Nanobody variants against a bacterial DUF3768 domain-containing protein

Our target is a bacterial DUF3768 domain-containing protein: MESQSDDACLQSTQDRKLRIRELNDALRKGRGQGQLFVTPGVIDLANGALPDIVVMVSEFDEFTEENDPHGEHDFGAFTYRGEKLFWKIDYYDRSLQAGSDDPADDAVTMRVLTIMLAREY

Our starting nanobody, numbered sequentially along its chain, is: AVQLQASGGGFVQPGGSLRLSCAASGFTTPPESMGWFRQAPGKEREFVSYIGSSDGKTYYEDSVKGRFTISRDNSKNTVYLQMNSLRAEDTATYYCAALALDGTDGRVTIYWGQGTQVTVSS

Predicted complex (target, then binder):
């Protein structure tokens, strides 16, 4: 009763990872909860066309085992107007005071998507 | 205070048309873009369309391209969504939204208006 099987523990871990990916994809695609930040360099590069960059991030699909080894879809790189950009998702508690206790649980997590120039990383 | 007032929803048969309006007030600096999201019962809110404030460039979610047209009336600070060839899957509450840069830290804020119901029923 008190001990869980290895299969139940593994399935819970896999379910948690898939939930994190779903929540990250939802935020990136404009469907989820969270905050979006852009750096001063991205604001300058956009020169009034910030929605172009936001749409490119929402449509990003170039995840590989090299750049996304945990399958969470929490980071990506792309090119806009000849500049390399990164986007990333960080997991905070709802007060933005510390890291989230459980990134798979939106009730305790504030996701923050940041878009930046690669040279600002 | 920022206010976004959406209107123009209603009941329409499949293949019909509706035009949504969103009037903005309370911005001291123009938002980066204005547009529309929608939420069907039991589903997450999803992007529909944006129009950029400075360049007038338009963006559409794939499922509405060719059927919906977003436009802006600069004299009234109002955006419109012309919805043609409506389908049952377009049934949703439609929300006007403005994407703004807040402060010097690069935070992007989405301001939301009241929803207007669009129902497409056979």
């Amino acid at each position: 009763m008190e001990s869980q099987s290895d299969d139940a523990c593994l399935q819970s871990t896999q379910d948690r990872k898939l939930r994190i990916r779903e929540l990250n994809d939802a935020l990136r695609k404009g469907r989820g909860q969270g905050q979006l930040f852009v750096t001063p360099g991205v604001i300058d590069l956009a020169n009034g066309a910030l929605p172009d960059i936001v749409v490119m991030v929402s449509e990003f699909d170039e995840f590989t085992e090299e750049n996304d080894p945990h399958g969470e879809h929490d980071f990506g790189a792309f090119t806009y107007r000849g500049e390399k950009l990164f986007w990333k998702i960080d997991y905070y508690d709802r007060s933005l005071q510390a890291g989230s206790d459980d990134p798979a649980d939106d009730a305790v997590t504030m996701r923050v998507l940041t878009i930046m120039l690669a040279r600002e990383y | 205070a920022v206010q976004l007032q959406a209107s123009g929803g209603g009941f329409v048969q499949p293949g019909g048309s509706l035009r949504l309006s969103c009037a903005a007030s309370g911005f001291t600096t123009p938002p980066e873009s204005m547009g529309w999201f929608r939420q069907a019962p039991g589903k997450e809110r999803e992007f529909v369309s944006y129009i950029g404030s400075s360049d007038g460039k338009t963006y559409y979610e794939d499922s509405v391209k060719g059927r919906f047209t977003i436009s802006r009336d600069n004299s009234k600070n109002t955006v419109y969504l012309q919805m043609n060839s409506l389908r049952a899957e377009d049934t949703a509450t439609y929300y006007c939204a403005a994407l703004a840069l807040d402060g010097t830290d690069g935070r992007v804020t989405i301001y939301w208006g009241q929803g207007t119901q669009v129902t497409v029923s056979s």

All the structures and binding effects here are computed rather than measured, so they could be mistaken.

Now, when it comes to Gly106→Ile + Val108→Trp, predicted binding gets worse. In the starting design, our parent, these CDR3 residues hold a target strand through backbone hydrogen bonds, Gly106 to the target's Val38 and Val108 to its Leu36. Val108 also rests against both residues. The variant has no reliable modelled pose, and this pair alone cannot tell us which edit is responsible. We keep the parent.

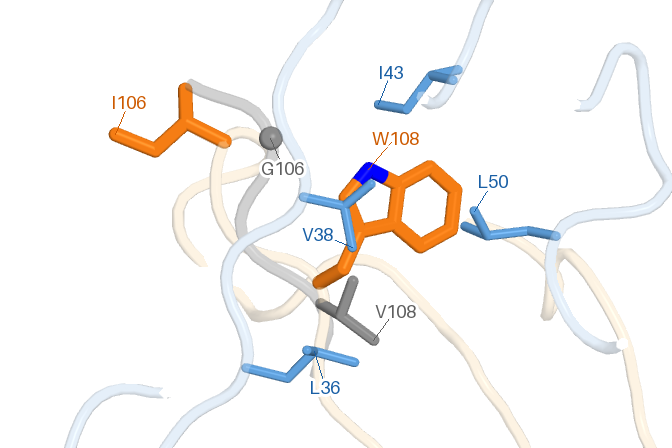
Gly106→Ile + Val108→Trp, with old side chains in gray, new ones in orange, and the target's Leu36, Val38, Ile43 and Leu50 in blue. Throughout, dashed lines are the polar contacts of just the one model drawn; the text goes by what most predictions agree on, which may be fewer bonds.

With Leu101→Asn, binding is predicted to weaken. The parent's Leu101, in CDR3, lies against Ile43 and Leu50, hydrophobic residues in helical parts of the target. The variant cannot be placed with confidence, but a polar amide is plausibly a poor partner for that greasy patch. Leucine stays.

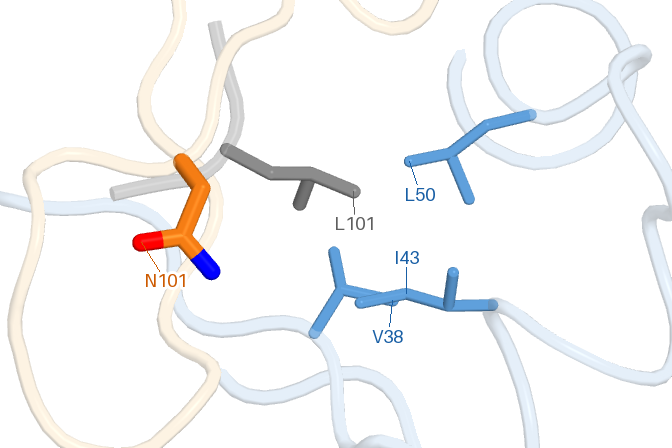
Leu101→Asn beside the target's Val38, Ile43 and Leu50.

The Arg107→Tyr variant is expected to bind the target worse. Arg107, also in CDR3, lies along Gln35 and Phe37 on the target strand, and arginine's long chain and flat tip generally sit well against an aromatic ring. We have no dependable pose to show why tyrosine does less well, and we leave the edit behind.

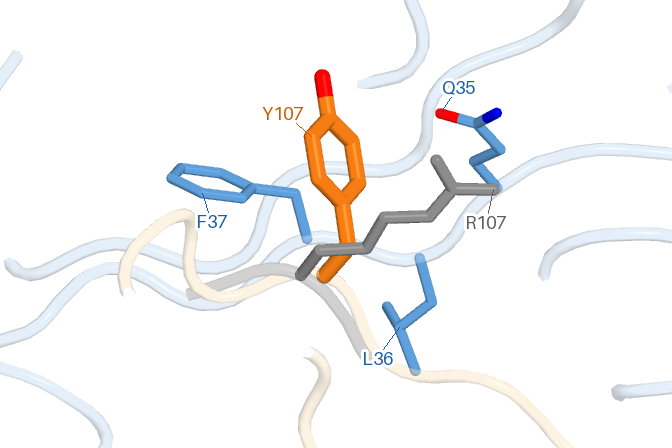
Arg107→Tyr with the target's Gln35, Leu36 and Phe37.

Should Asp55→Leu be adopted, the target is predicted to be held about equally tightly. Asp55, in CDR2, only grazes the target's loop residues Gly48 and Ala49, and leucine makes no lasting contact. A hydrophobic side chain seems to have little to bury against here, so the parent stands.

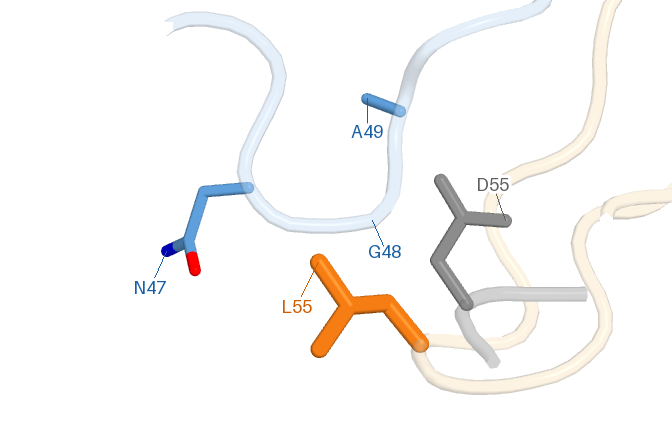
Asp55→Leu near the target's Asn47, Gly48 and Ala49.

When it comes to Tyr59→Phe, computed binding stays about where it was. Tyr59, in CDR2, leans on the target's Pro51 and Asp52 and hydrogen-bonds to Asp52. Phenylalanine, lacking the hydroxyl, sits against the target's Gly48 and Ala49 instead, while the binder's Ile110 picks up the target's Val54. The new packing may offset the lost bond, but we carry on with tyrosine.

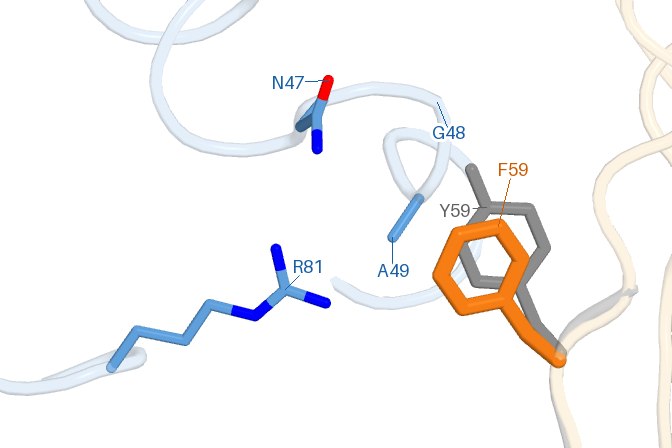
Tyr59→Phe, with the old binder laid onto the new pose, near the target's Asn47, Gly48, Ala49 and Arg81.

With Glu32→Pro, modelled binding weakens. Glu32, in CDR1, just brushes the target's Gly48 and Leu50, and the variant's placement is uncertain, so contacts explain little. The binder already has prolines at 30 and 31, and a third in a row may constrain the loop unfavorably. We keep glutamate.

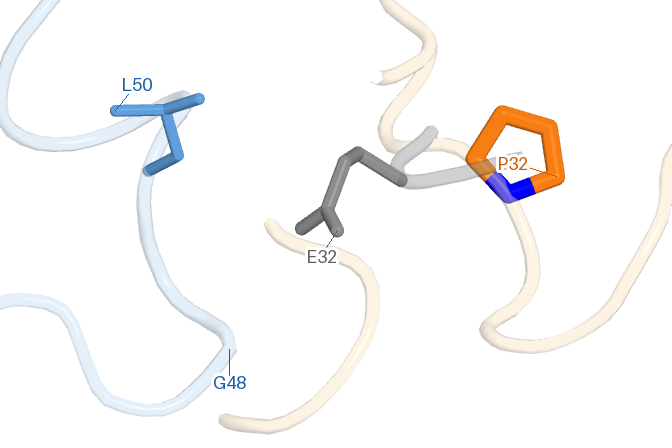
Glu32→Pro beside the target's Gly48 and Leu50.

The Val108→Trp variant, this time with Gly106 untouched, is predicted to bind the target worse. Valine fits against the target's Leu36 and Val38, whereas tryptophan yields no trustworthy pose. Its double ring may be too bulky to let the backbones pair. This edit is unfavorable by itself and is dropped, while the effect of Gly106→Ile alone remains unknown.

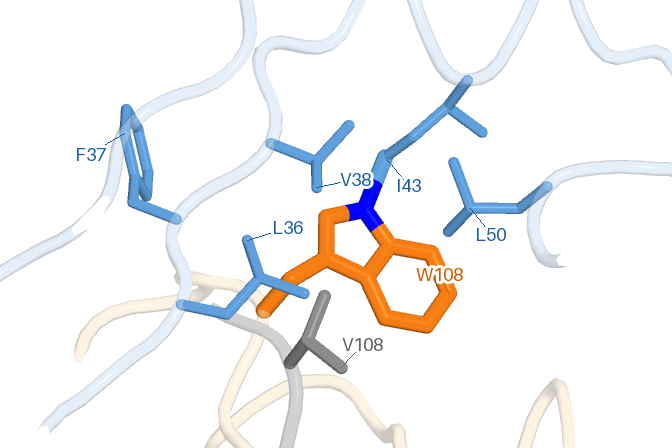
Val108→Trp among the target's Leu36, Phe37, Val38, Ile43 and Leu50.

Should we adopt Leu101→Thr, we expect the target to be held more weakly. Threonine is shorter and more polar than leucine, so it probably cannot cover the target's Ile43 and Leu50 as leucine does, though there is no firm pose to confirm that. The parent is unchanged.

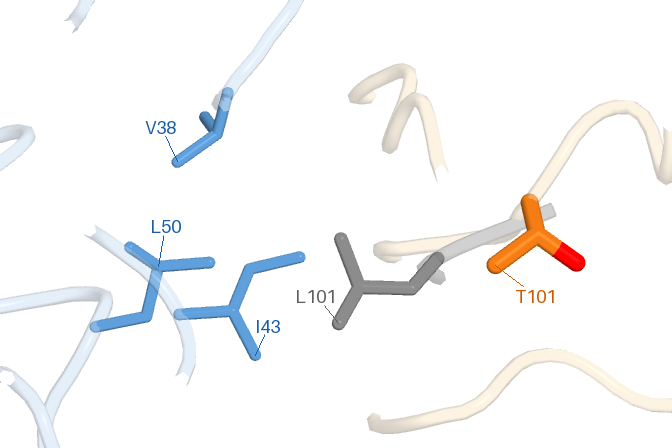
Leu101→Thr with the target's Val38, Ile43 and Leu50.

Now, for Leu99→Val, predicted binding gets worse. Leu99, in CDR3, makes only glancing contact with the target's Leu50, and the variant has no settled pose. So light a contact hardly explains the loss; perhaps leucine also supports the shape of its own loop. We retain it.

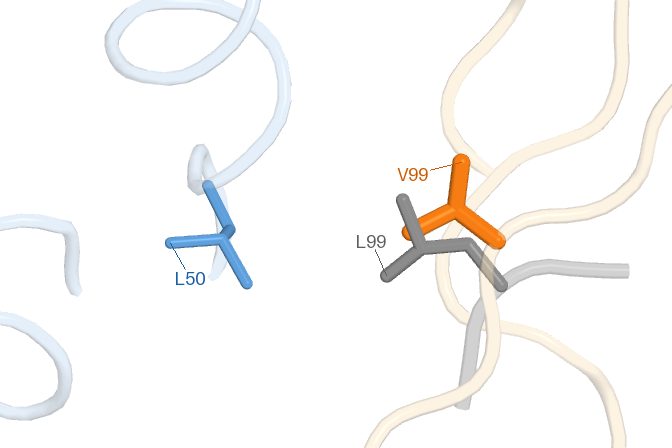
Leu99→Val near the target's Leu50.

With Leu101→Trp, computed binding weakens. Leucine's packing against the target's Ile43 and Leu50 gives way to an uncertain pose. Tryptophan has plenty of hydrophobic surface, so taken with asparagine and threonine, it suggests that this patch selects for size and shape as well as greasiness. Again, leucine stays.

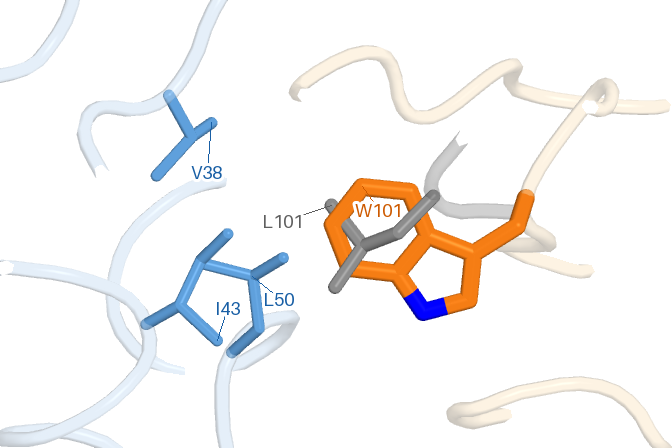
Leu101→Trp next to the target's Val38, Ile43 and Leu50.

The Arg107→Trp variant is predicted to bind the target about as well as the parent. Tryptophan keeps arginine's contacts with the target's Gln35 and Phe37 and adds Leu36 and Val112, yet the wider footprint brings no clear gain. A positive charge thus appears dispensable here. Arginine and tryptophan may both cover the strand in a way tyrosine cannot. We continue with arginine.

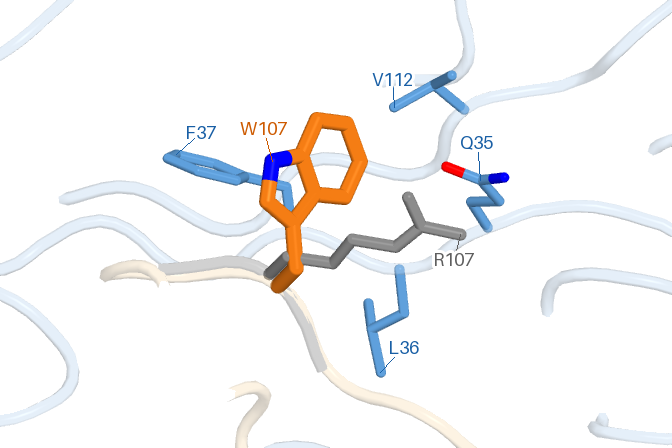
Arg107→Trp with the target's Gln35, Leu36, Phe37 and Val112.

Should Val108→Met be adopted, the prediction is that the target will be held more weakly. Valine nestles against the target's Leu36 and Val38, but the methionine variant cannot be reliably positioned. Methionine is hydrophobic too, so its long, flexible, unbranched chain may simply be the wrong shape. We stay with the parent.

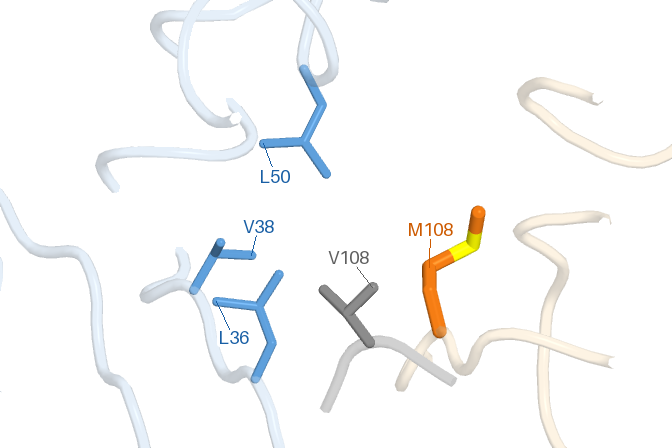
Val108→Met, with the variant laid onto the parent's pose, beside the target's Leu36, Val38 and Leu50.

Now, when it comes to Gly103→Tyr, predicted binding gets far better. Glycine at this CDR3 position has no side chain and no persistent contact. Tyrosine lies against the target's Ile43, part of the patch that the binder's Leu101 meets. The large gain plausibly comes from burying more of that hydrophobic surface, and replacing a flexible glycine may also steady the loop. This variant becomes the parent.

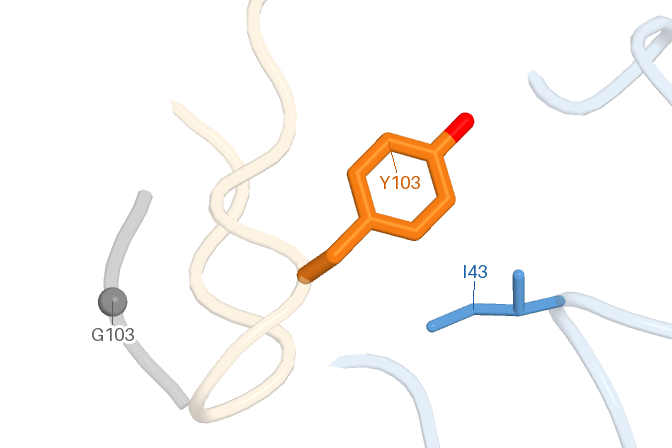
Gly103→Tyr, with the old binder laid onto the new pose, next to the target's Ile43.

With Tyr50→Phe, modelled binding improves. The binder's Tyr50, in CDR2, rests on the target's Pro51 and Asp52 and hydrogen-bonds to both the backbone and the side chain of Asp52. Phenylalanine has no sustained contact of its own, but two contacts of the starting design return: the binder's Lys57 forms a salt bridge with Asp52, and its Tyr59 meets Pro51. Removing the hydroxyl may free Asp52 for a charged partner. We carry the edit forward.

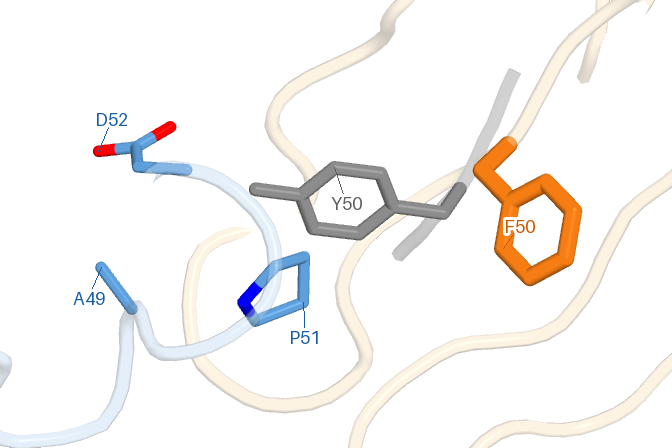
Tyr50→Phe near the target's Ala49, Pro51 and Asp52.

The Met34→Ile variant is expected to bind the target better. Neither side chain at this CDR1 position stays in touch with the target, so contacts do not explain the gain. This position usually points into a nanobody's core, where isoleucine might help brace the loop. The edit joins the parent.

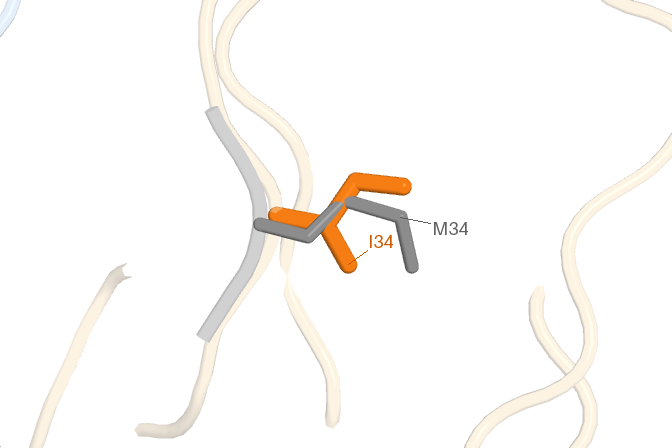
Met34→Ile, with no target residue close enough to be drawn.

Should Asp105→Thr + Val108→Leu be adopted, the target is predicted to be held more tightly. At 105, in CDR3, aspartate and threonine alike only skim the target's Phe37. Leu108 keeps valine's backbone hydrogen bond to the target's Leu36 and its packing against Leu36 and Val38, and it also reaches Leu50. A slightly longer branched side chain may fill space that methionine and tryptophan fit poorly, but the edits come together, so we cannot credit either alone. We keep both.

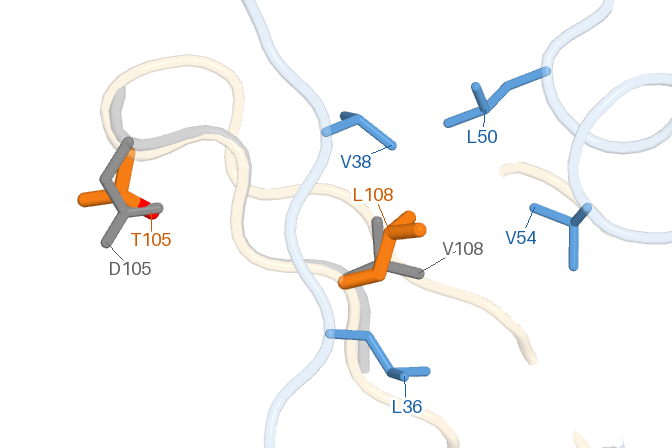
Asp105→Thr + Val108→Leu with the target's Leu36, Val38, Leu50 and Val54.

The best design overall carries Met34→Ile + Tyr50→Phe + Gly103→Tyr + Asp105→Thr + Val108→Leu. It has a confidently modelled interface and is predicted to bind far better than the start. Its sequence is: AVQLQASGGGFVQPGGSLRLSCAASGFTTPPESIGWFRQAPGKEREFVSFIGSSDGKTYYEDSVKGRFTISRDNSKNTVYLQMNSLRAEDTATYYCAALALDYTTGRLTIYWGQGTQVTVSS

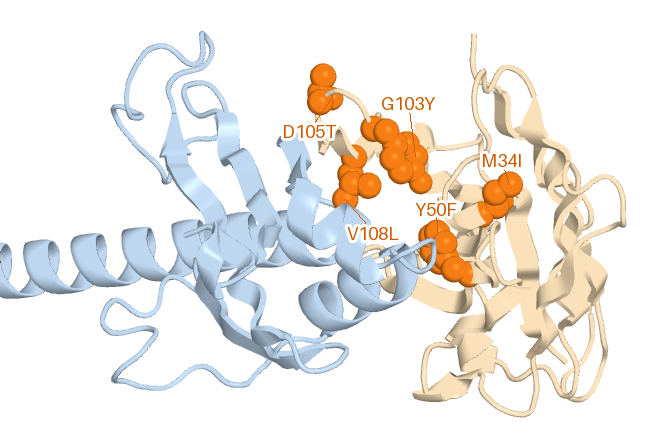
The whole final complex, with the target in pale blue, the binder in pale orange, and the side chains that differ from the start as orange spheres.

So what does this target want from a binder? The predictions favor a CDR3 that pairs with the target's Leu36 to Val38 strand through the backbone of binder positions 106 and 108, and that covers the neighboring hydrophobic patch at the target's Ile43 and Leu50. On the binder, that means leucines at 99 and 101, tyrosine at 103, arginine or tryptophan at 107, and a branched aliphatic side chain at 108, with leucine favored there when accompanied by Thr105.

Around the target's Pro51 and Asp52, they favor a binder with Lys57 supplying a salt bridge, an aromatic ring at 59 and phenylalanine at 50, along with isoleucine at 34 away from the contact surface. In the final model, the binder's Glu32 and Ser33 also meet Pro51, and its framework Glu44 forms a salt bridge with the target's Arg31, though no variant tests that bridge. The predictions argue against polar or oversized side chains at binder position 101, tryptophan or methionine at 108, tyrosine at 107, valine at 99 and proline at 32.